Engineer: What surface does this 93-residue minibinder cover on its target, an acyl-CoA thioesterase from Hyphomicrobiales?

Target sequence: MTDETWIETARIMVYPTDCDAQNHLNIAGYMRVFDIAIFQLFFRLGYTIVDLETQSIGWADVSHQISYLKEVKSGWPLFVRSAVVKIGRSSVGSVHEIVVEGTGEVAARLQATTVQFDLSARASLPVLDSVKNAAQERFASRLQAIPSAS

Starting binder: HERDLSEENLEILVGAIMDIIEEAVEEGDREDGYRIVKHVVDNGIVSVNGIPFKPSREDLKRALEEVLREAEEEGRDIAAEIVKEVLEELESQ

Predicted starting complex, target first:
Amino acid sequence: MTDETWIETARIMVYPTDCDAQNHLNIAGYMRVFDIAIFQLFFRLGYTIVDLETQSIGWADVSHQISYLKEVKSGWPLFVRSAVVKIGRSSVGSVHEIVVEGTGEVAARLQATTVQFDLSARASLPVLDSVKNAAQERFASRLQAIPSAS
Amino acid sequence: HERDLSEENLEILVGAIMDIIEEAVEEGDREDGYRIVKHVVDNGIVSVNGIPFKPSREDLKRALEEVLREAEEEGRDIAAEIVKEVLEELESQ
Repeated sequence: MTDETWIETARIMVYPTDCDAQNHLNIAGYMRVFDIAIFQLFFRLGYTIVDLETQSIGWADVSHQISYLKEVKSGWPLFVRSAVVKIGRSSVGSVHEIVVEGTGEVAARLQATTVQFDLSARASLPVLDSVKNAAQERFASRLQAIPSAS
Repeated sequence: HERDLSEENLEILVGAIMDIIEEAVEEGDREDGYRIVKHVVDNGIVSVNGIPFKPSREDLKRALEEVLREAEEEGRDIAAEIVKEVLEELESQ
């Protein structure tokens, strides 16, 4: 049995302008929801507006693996839950699920790889210690760490 | 004459690809590095600070060639091998 910890990272309603002719959320709509969730995950882990605006520290999403599991329609309430599943030197692996509120059905799942970046120097940065420490604390059961032989 | 945000985002993508590959090499997991870079090439949708960016096939090739050049200049042989394999796959498509 897996101990799965999640953070709620978005809560939205499906808007008609985000739907295709069959009244289903289109691919661009899914991506916008996932993009919101990714940045909210980092903000919930300690990434701040000061990091972004004052120190030009941002994130680049370099891999998006998406599964579309259930169609959702205009007017449906959704929430997104997110988790960190890997921490590298400058990268974070995360998983996100768009869930239909009320039924609990997972409509779509994203596995993302994101790199922390100095936007002005256009170079990667080590993951901020605040973000790394918060992720390790909140998602300990998802992150496998080899005990050091200290 | 439009300012080309895609060129700035391409530079960021180059840096991010290099870091992912170097992390994979450092961890001894070459296959993970290849898989991630291959996924970028195959799917083509990335984002920078929440702004979606879909590099063209030509831009991806140019970015990978830049990563290869940097890896070779710095003596990063395993990283260079990974990038060469992805470039060969891109050329064969």

Analyst: It covers a patch of β-sheet and the neighboring loops and helices. The binder's first helix lies over the target's Val62, Val115 and Phe117, its second runs along target residues 62 to 65, and a short strand and loop pair with the target's Trp59 and Asp61. All structures and outcomes here are a model's predictions, plausible but unconfirmed by experiment.

Engineer: What do H39N and N43F do together in the second helix?

Analyst: Predicted affinity is much higher, and this becomes the working design. Asn39 hydrogen-bonds to the target's Gln65, replacing histidine's broader contact with that strand. Asn43 has no steady partner, whereas Phe43 packs against the target's Met31, His64 and Ile66. Covering that largely nonpolar patch plausibly helps, though the two mutations share the credit.

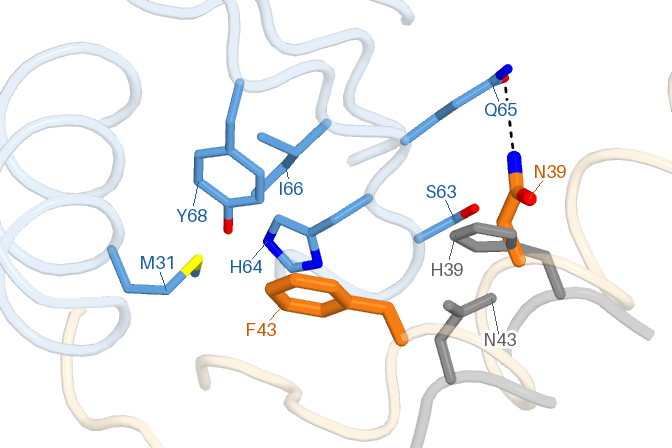
H39N and N43F near the target's Met31, His64, Gln65 and Ile66, with old side chains gray, new ones orange and target residues blue. These views use one predicted model apiece and draw its polar contacts as dashes; only those that persist from model to model count as bonds in the text.

Engineer: What about E8R in the first helix?

Analyst: It is predicted to be helpful, and it stays. Both side chains rest against the target's Arg122, so that contact doesn't explain the gain, especially with like charges now adjacent. Elsewhere, the binder's Asn39 picks up hydrogen bonds to the target's Ser63 and His64 backbone.

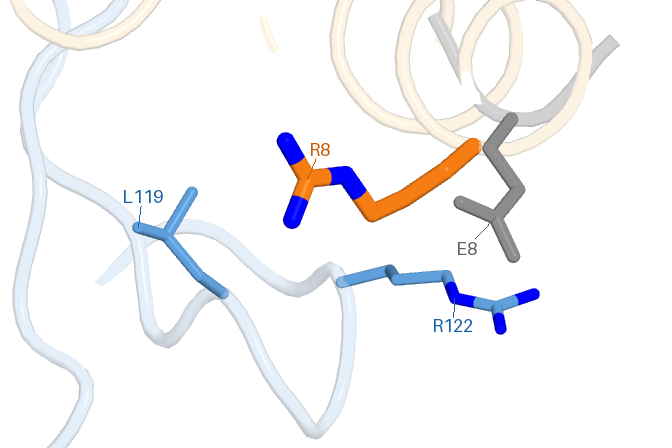
E8R beside the target's Leu119 and Arg122.

Engineer: And R8I with I45L?

Analyst: The pair is predicted to be very harmful. In the working design, Arg8 lies against the target's Arg122, and Ile45, in the binder's strand, only grazes the target's Met31, Asp61 and His64. The mutant cannot be placed reliably, so there are no new contacts to interpret.

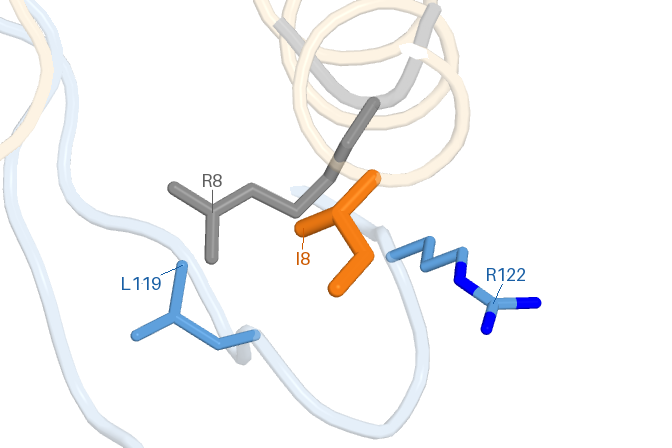
R8I near the target's Leu119 and Arg122.

Engineer: How do D32Y and P55L fare?

Analyst: Predicted affinity is higher, and both join the working design. Position 32, in the second helix, trades a salt bridge with the target's Lys86 for packing against it; an aromatic ring can suit lysine's long hydrocarbon stem. Loop position 55 has no steady target contact either way, but an indirect contribution remains possible.

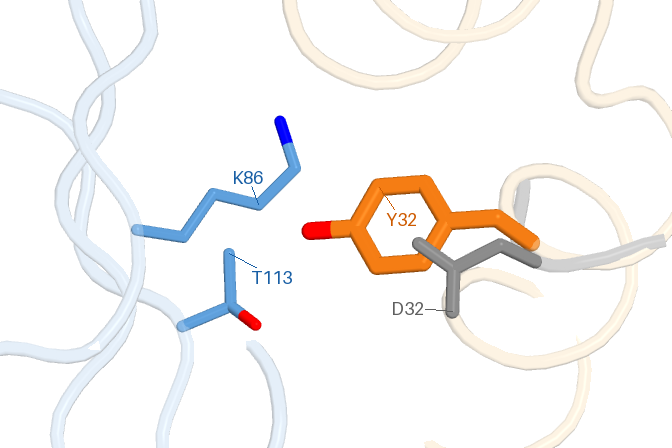
D32Y beside the target's Lys86 and Thr113.

Engineer: What if the second helix takes I36V?

Analyst: That is predicted to be harmless, with no gain, so Ile36 remains. Isoleucine packs against the target's Ser63, while the shorter valine only brushes Ser63 and Thr113. That extra reach seems dispensable.

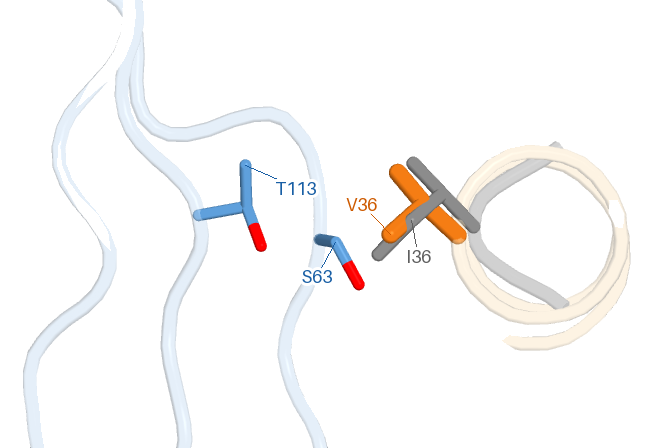
I36V near the target's Ser63 and Thr113.

Engineer: What does G50N do in the loop after the binder's strand?

Analyst: Predicted affinity is far lower. Gly50 hardly meets the target's Asp35 and Phe39. Asparagine does pack against Phe39, but the binder loses contacts with the target's Val62, Ser63 and Ser90. Glycine's small size or backbone freedom may let the rest of the binder seat properly.

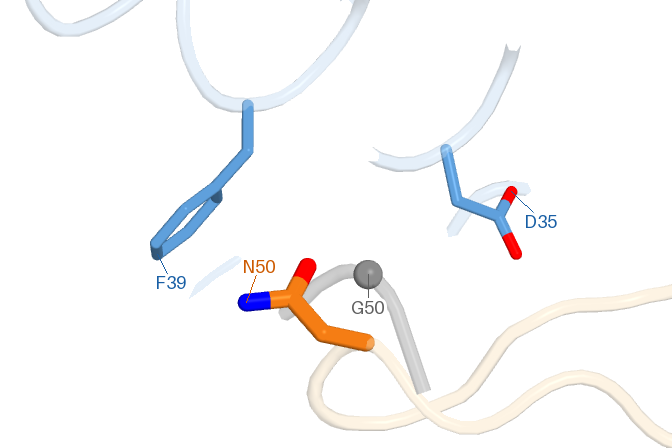
G50N beside the target's Asp35 and Phe39.

Engineer: And R8V alone?

Analyst: Predicted affinity is essentially unchanged, and the working design keeps Arg8. Valine packs against the target's Arg122 too, so a positive charge appears unnecessary. This also casts suspicion on I45L in the earlier pair, although isoleucine at position 8 is untested alone.

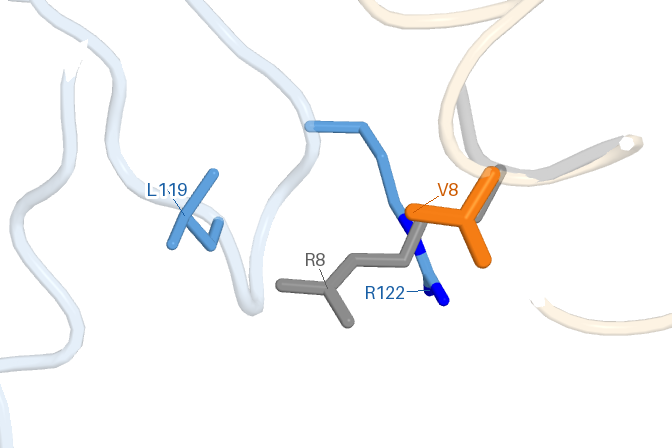
R8V near the target's Leu119 and Arg122.

Engineer: Suppose I36V comes with V40F.

Analyst: The combination is predicted to be strongly harmful. Val36 still meets the target's Ser63, but Phe40 makes only glancing contact with the target's Val62, where Val40 packs well. Since I36V alone is neutral, V40F is the likely cause; the ring is probably too bulky for this spot.

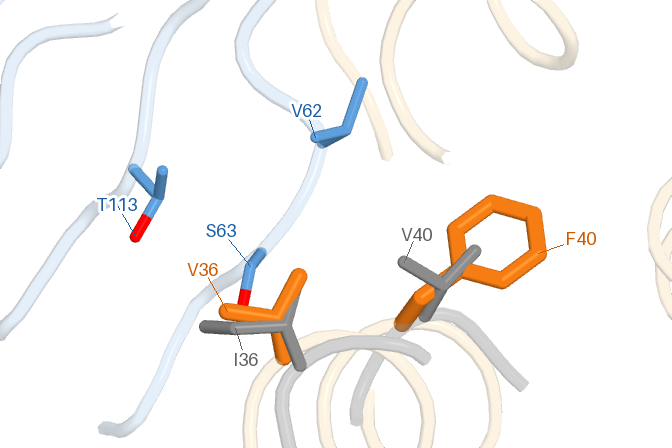
I36V and V40F near the target's Val62, Ser63 and Thr113.

Engineer: What happens with A16M and P52K?

Analyst: Predicted affinity is much lower. In the first helix, Ala16 sits on the target's Val115 and Phe117, while methionine reaches Ala60, Val62 and Phe117. In the second strand, Lys52 turns proline's faint contact with the target's Asp35 into a salt bridge. However, the binder's Glu11 and Asp19 lose their links to the target's Arg122 and Ser90, respectively. The helix may be displaced, though either mutation could be responsible.

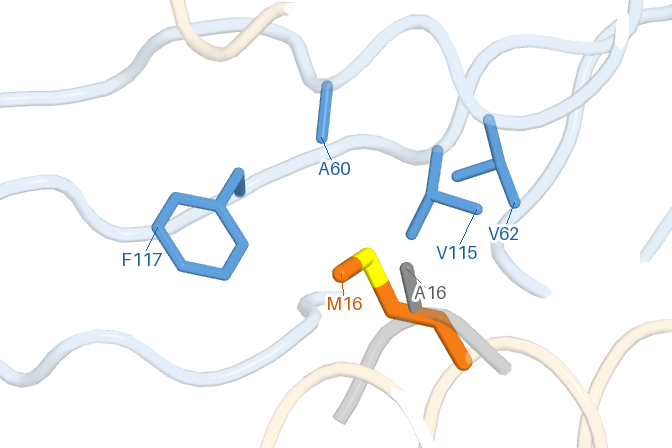
A16M among the target's Ala60, Val62, Val115 and Phe117.

Engineer: How about E11L and E27D, both in the first helix?

Analyst: Together they are predicted to be harmless but no improvement, so neither is adopted. Leu11 keeps glutamate's packing against the target's Arg122 without its salt bridge, and Asp27 preserves the salt bridge to the target's Lys86. The charge at position 11 seems expendable in this pairing.

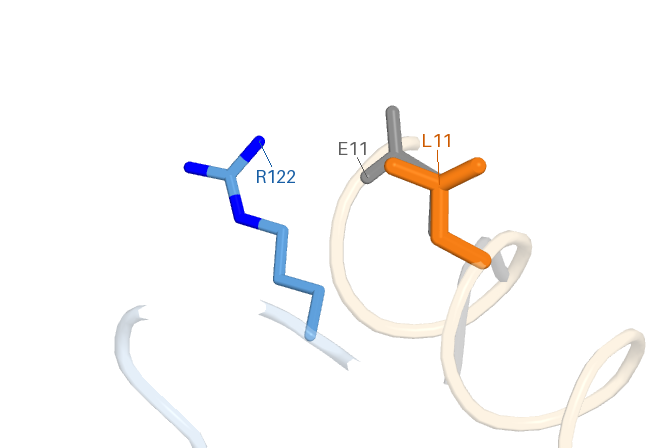
E11L beside the target's Arg122.

Engineer: What do R8S and F43Y give?

Analyst: They give lower predicted affinity. Ser8 still touches the target's Arg122 and adds a hydrogen bond to it, and Tyr43 covers the same target residues as phenylalanine. The binder's Asn39, though, loses its hold on the target's Ser63. The added hydroxyl may suit the greasy patch poorly, but the serine could also be at fault.

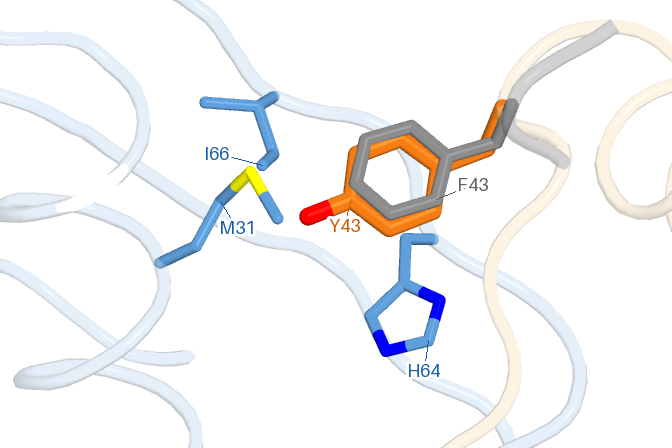
F43Y against the target's Met31, His64 and Ile66.

Engineer: And R8K with N49D?

Analyst: That design is predicted to be very harmful to binding. Lys8 meets the target's Arg122 as arginine does. In the binder's loop, Asp49 keeps the backbone pairing with the target's Trp59 but loses asparagine's additional hydrogen bond to that backbone and its packing on the target's Phe39. Aspartate lacks the amide hydrogen-bond donor, which plausibly matters, although the mutation is not isolated.

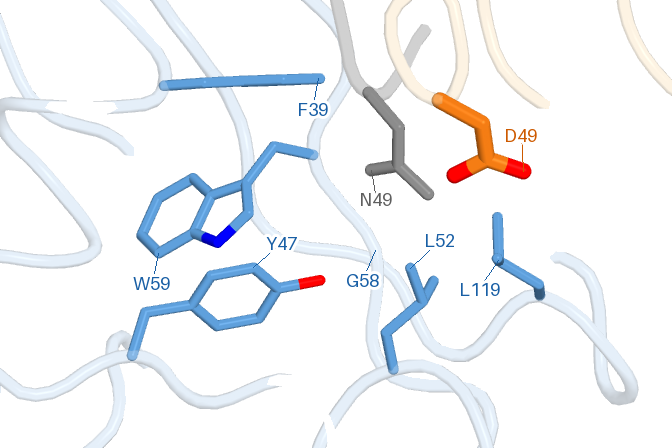
N49D near the target's Phe39, Gly58 and Trp59.

Engineer: What comes of E11W and I36Y?

Analyst: Predicted affinity is far lower. Trp11 packs on the target's Arg122 without a salt bridge, and Tyr36 retains contact with the target's Ser63 while hydrogen-bonding to Thr113. Meanwhile, the binder's Glu23 loses its hydrogen bonds to the target's Ser90. As Leu11 is tolerated, added bulk at one site or both seems a likelier cause than lost charge.

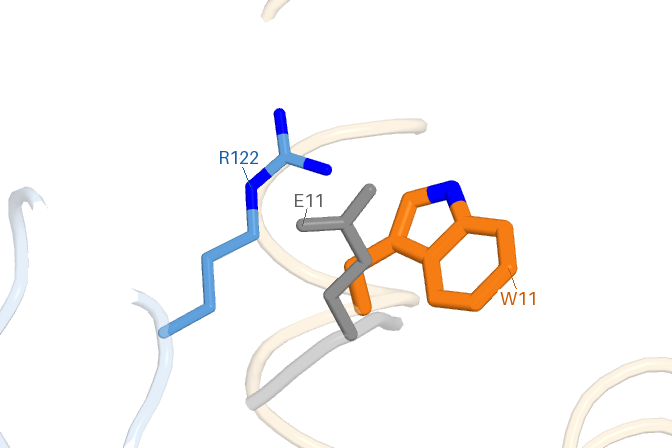
E11W beside the target's Arg122.

Engineer: How does E23S with F43M turn out?

Analyst: It is predicted to be severely harmful. Glu23, in the first helix, packs on the target's Gly88 and hydrogen-bonds along Arg89, Ser90 and Ser91; serine makes no lasting contact. Met43 only skims the target's Met31 and His64, where phenylalanine packs firmly. Both sites lose their grip, so the blame cannot be divided.

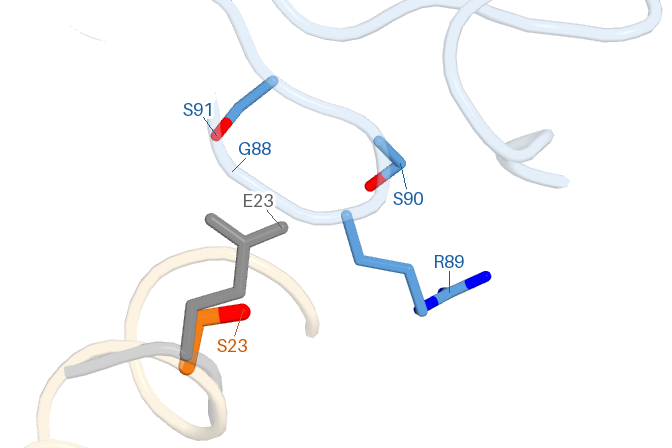
E23S near the target's Gly88, Arg89, Ser90 and Ser91.

Engineer: What about I20W and E27S?

Analyst: Predicted affinity is much lower, and no reliable bound arrangement emerges. The working design has Ile20 against the target's Thr113 and Val115, and Glu27 paired with the target's Lys86. Tryptophan might crowd the sheet, and serine cannot form a salt bridge, but these are inferences from the old contacts.

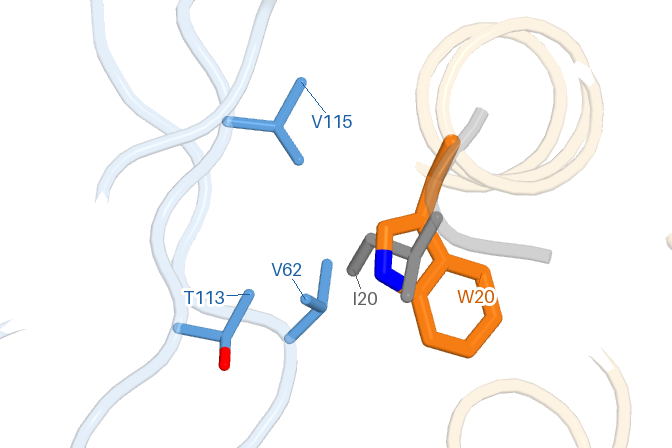
I20W near the target's Val62, Thr113 and Val115.

Engineer: And E11A with E23H?

Analyst: These are predicted to be highly harmful, again leaving the binder's placement uncertain. They remove the carboxylates that engage the target's Arg122 and its loop around Ser90. Both designs that replace Glu23 fare badly, suggesting that its hydrogen bonds matter, though each carries another mutation.

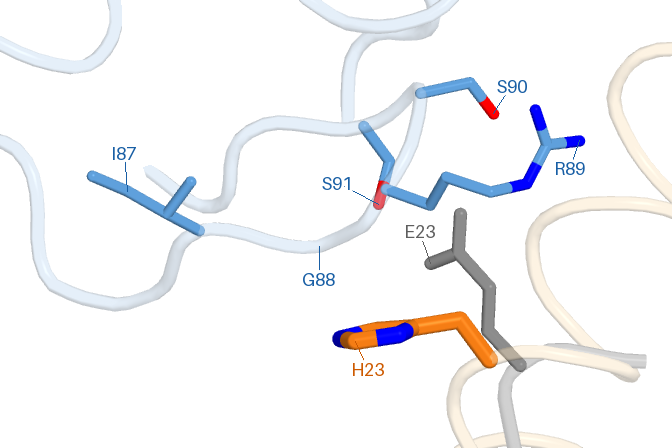
E23H near the target's Gly88, Arg89, Ser90 and Ser91.

Engineer: What if R8M accompanies N39H, which restores the starting histidine?

Analyst: Predicted affinity is far lower. Met8 keeps the packing on the target's Arg122. His39 spreads across the target's Ser63, His64 and Gln65 but lacks asparagine's hydrogen bond to Ser63, and the binder's Phe43 loses contact with the target's Ile66. The smaller asparagine may let the ring settle, although Met8 could contribute to the drop.

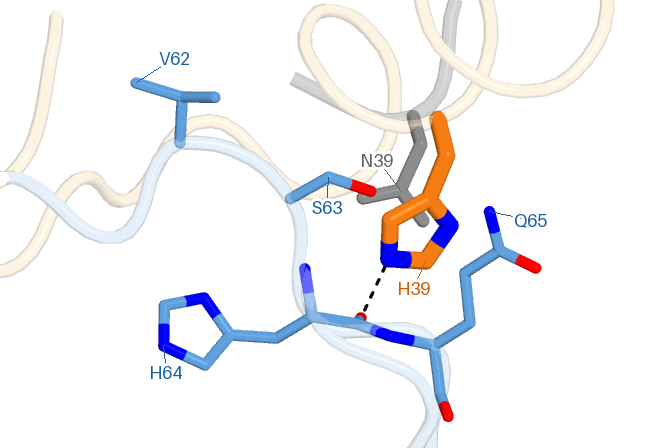
N39H along the target's Val62, Ser63, His64 and Gln65.

Engineer: What does D19A do in the first helix?

Analyst: It is predicted to be helpful, and the working design takes it. Asp19 forms a salt bridge with the target's Arg89 and hydrogen bonds with Ser90 and Ser124; alanine just grazes the target's Val115 and Ser124. The binder's Glu26 now pairs with Arg89 instead. Perhaps aspartate's bonds do not repay the cost of shedding its water, and alanine also favors a helix.

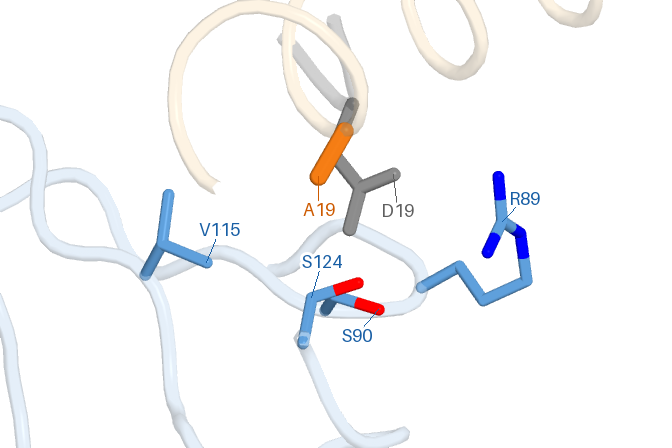
D19A near the target's Arg89, Ser90, Val115 and Ser124.

Engineer: Which design is best overall?

Analyst: This one, carrying E8R, D19A, D32Y, H39N, N43F and P55L. Its predicted affinity is much higher than the starting binder's, and its interface is modelled with confidence.

Final binder: HERDLSERNLEILVGAIMAIIEEAVEEGDREYGYRIVKNVVDFGIVSVNGIPFKLSREDLKRALEEVLREAEEEGRDIAAEIVKEVLEELESQ

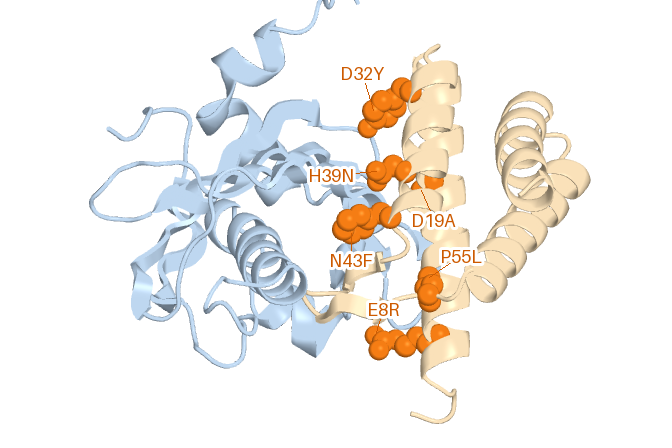
The final complex, with the target pale blue, the binder pale orange and side chains that differ from the start as orange spheres.

Engineer: So what does this target want from a binder?

Analyst: The predictions favor compact nonpolar side chains over the sheet: the binder's Ile12, Ala16 and Ile20 on the target's Phe117 and Val115, and its Val40 and Val46 on the target's Val62. A phenyl ring at position 43 suits the target's Met31, His64 and Ile66, alongside a small amide at 39 for the target's Ser63 and His64.

They also favor well-placed polar anchors: the binder's Glu23 at the target's Ser90 loop, and its Ser47 and Asn49 along the target's Asp61 and Trp59, followed by glycine at 50. At the rim, binder acids at 26 and 27 meet the target's Arg89 and Lys86, with Tyr32 against that lysine. Alanine beats aspartate at 19, and positions 8, 11 and 36 tolerate some modest nonpolar replacements.

The predictions disfavor asparagine at 50 and a ring at 40 most clearly. Paired mutations also warn against bulk at 11, 16, 20 or 36, and against replacing Glu23, Asn39, Phe43 or Asn49. A new contact is a poor guide if the rest of the interface loosens to make room for it.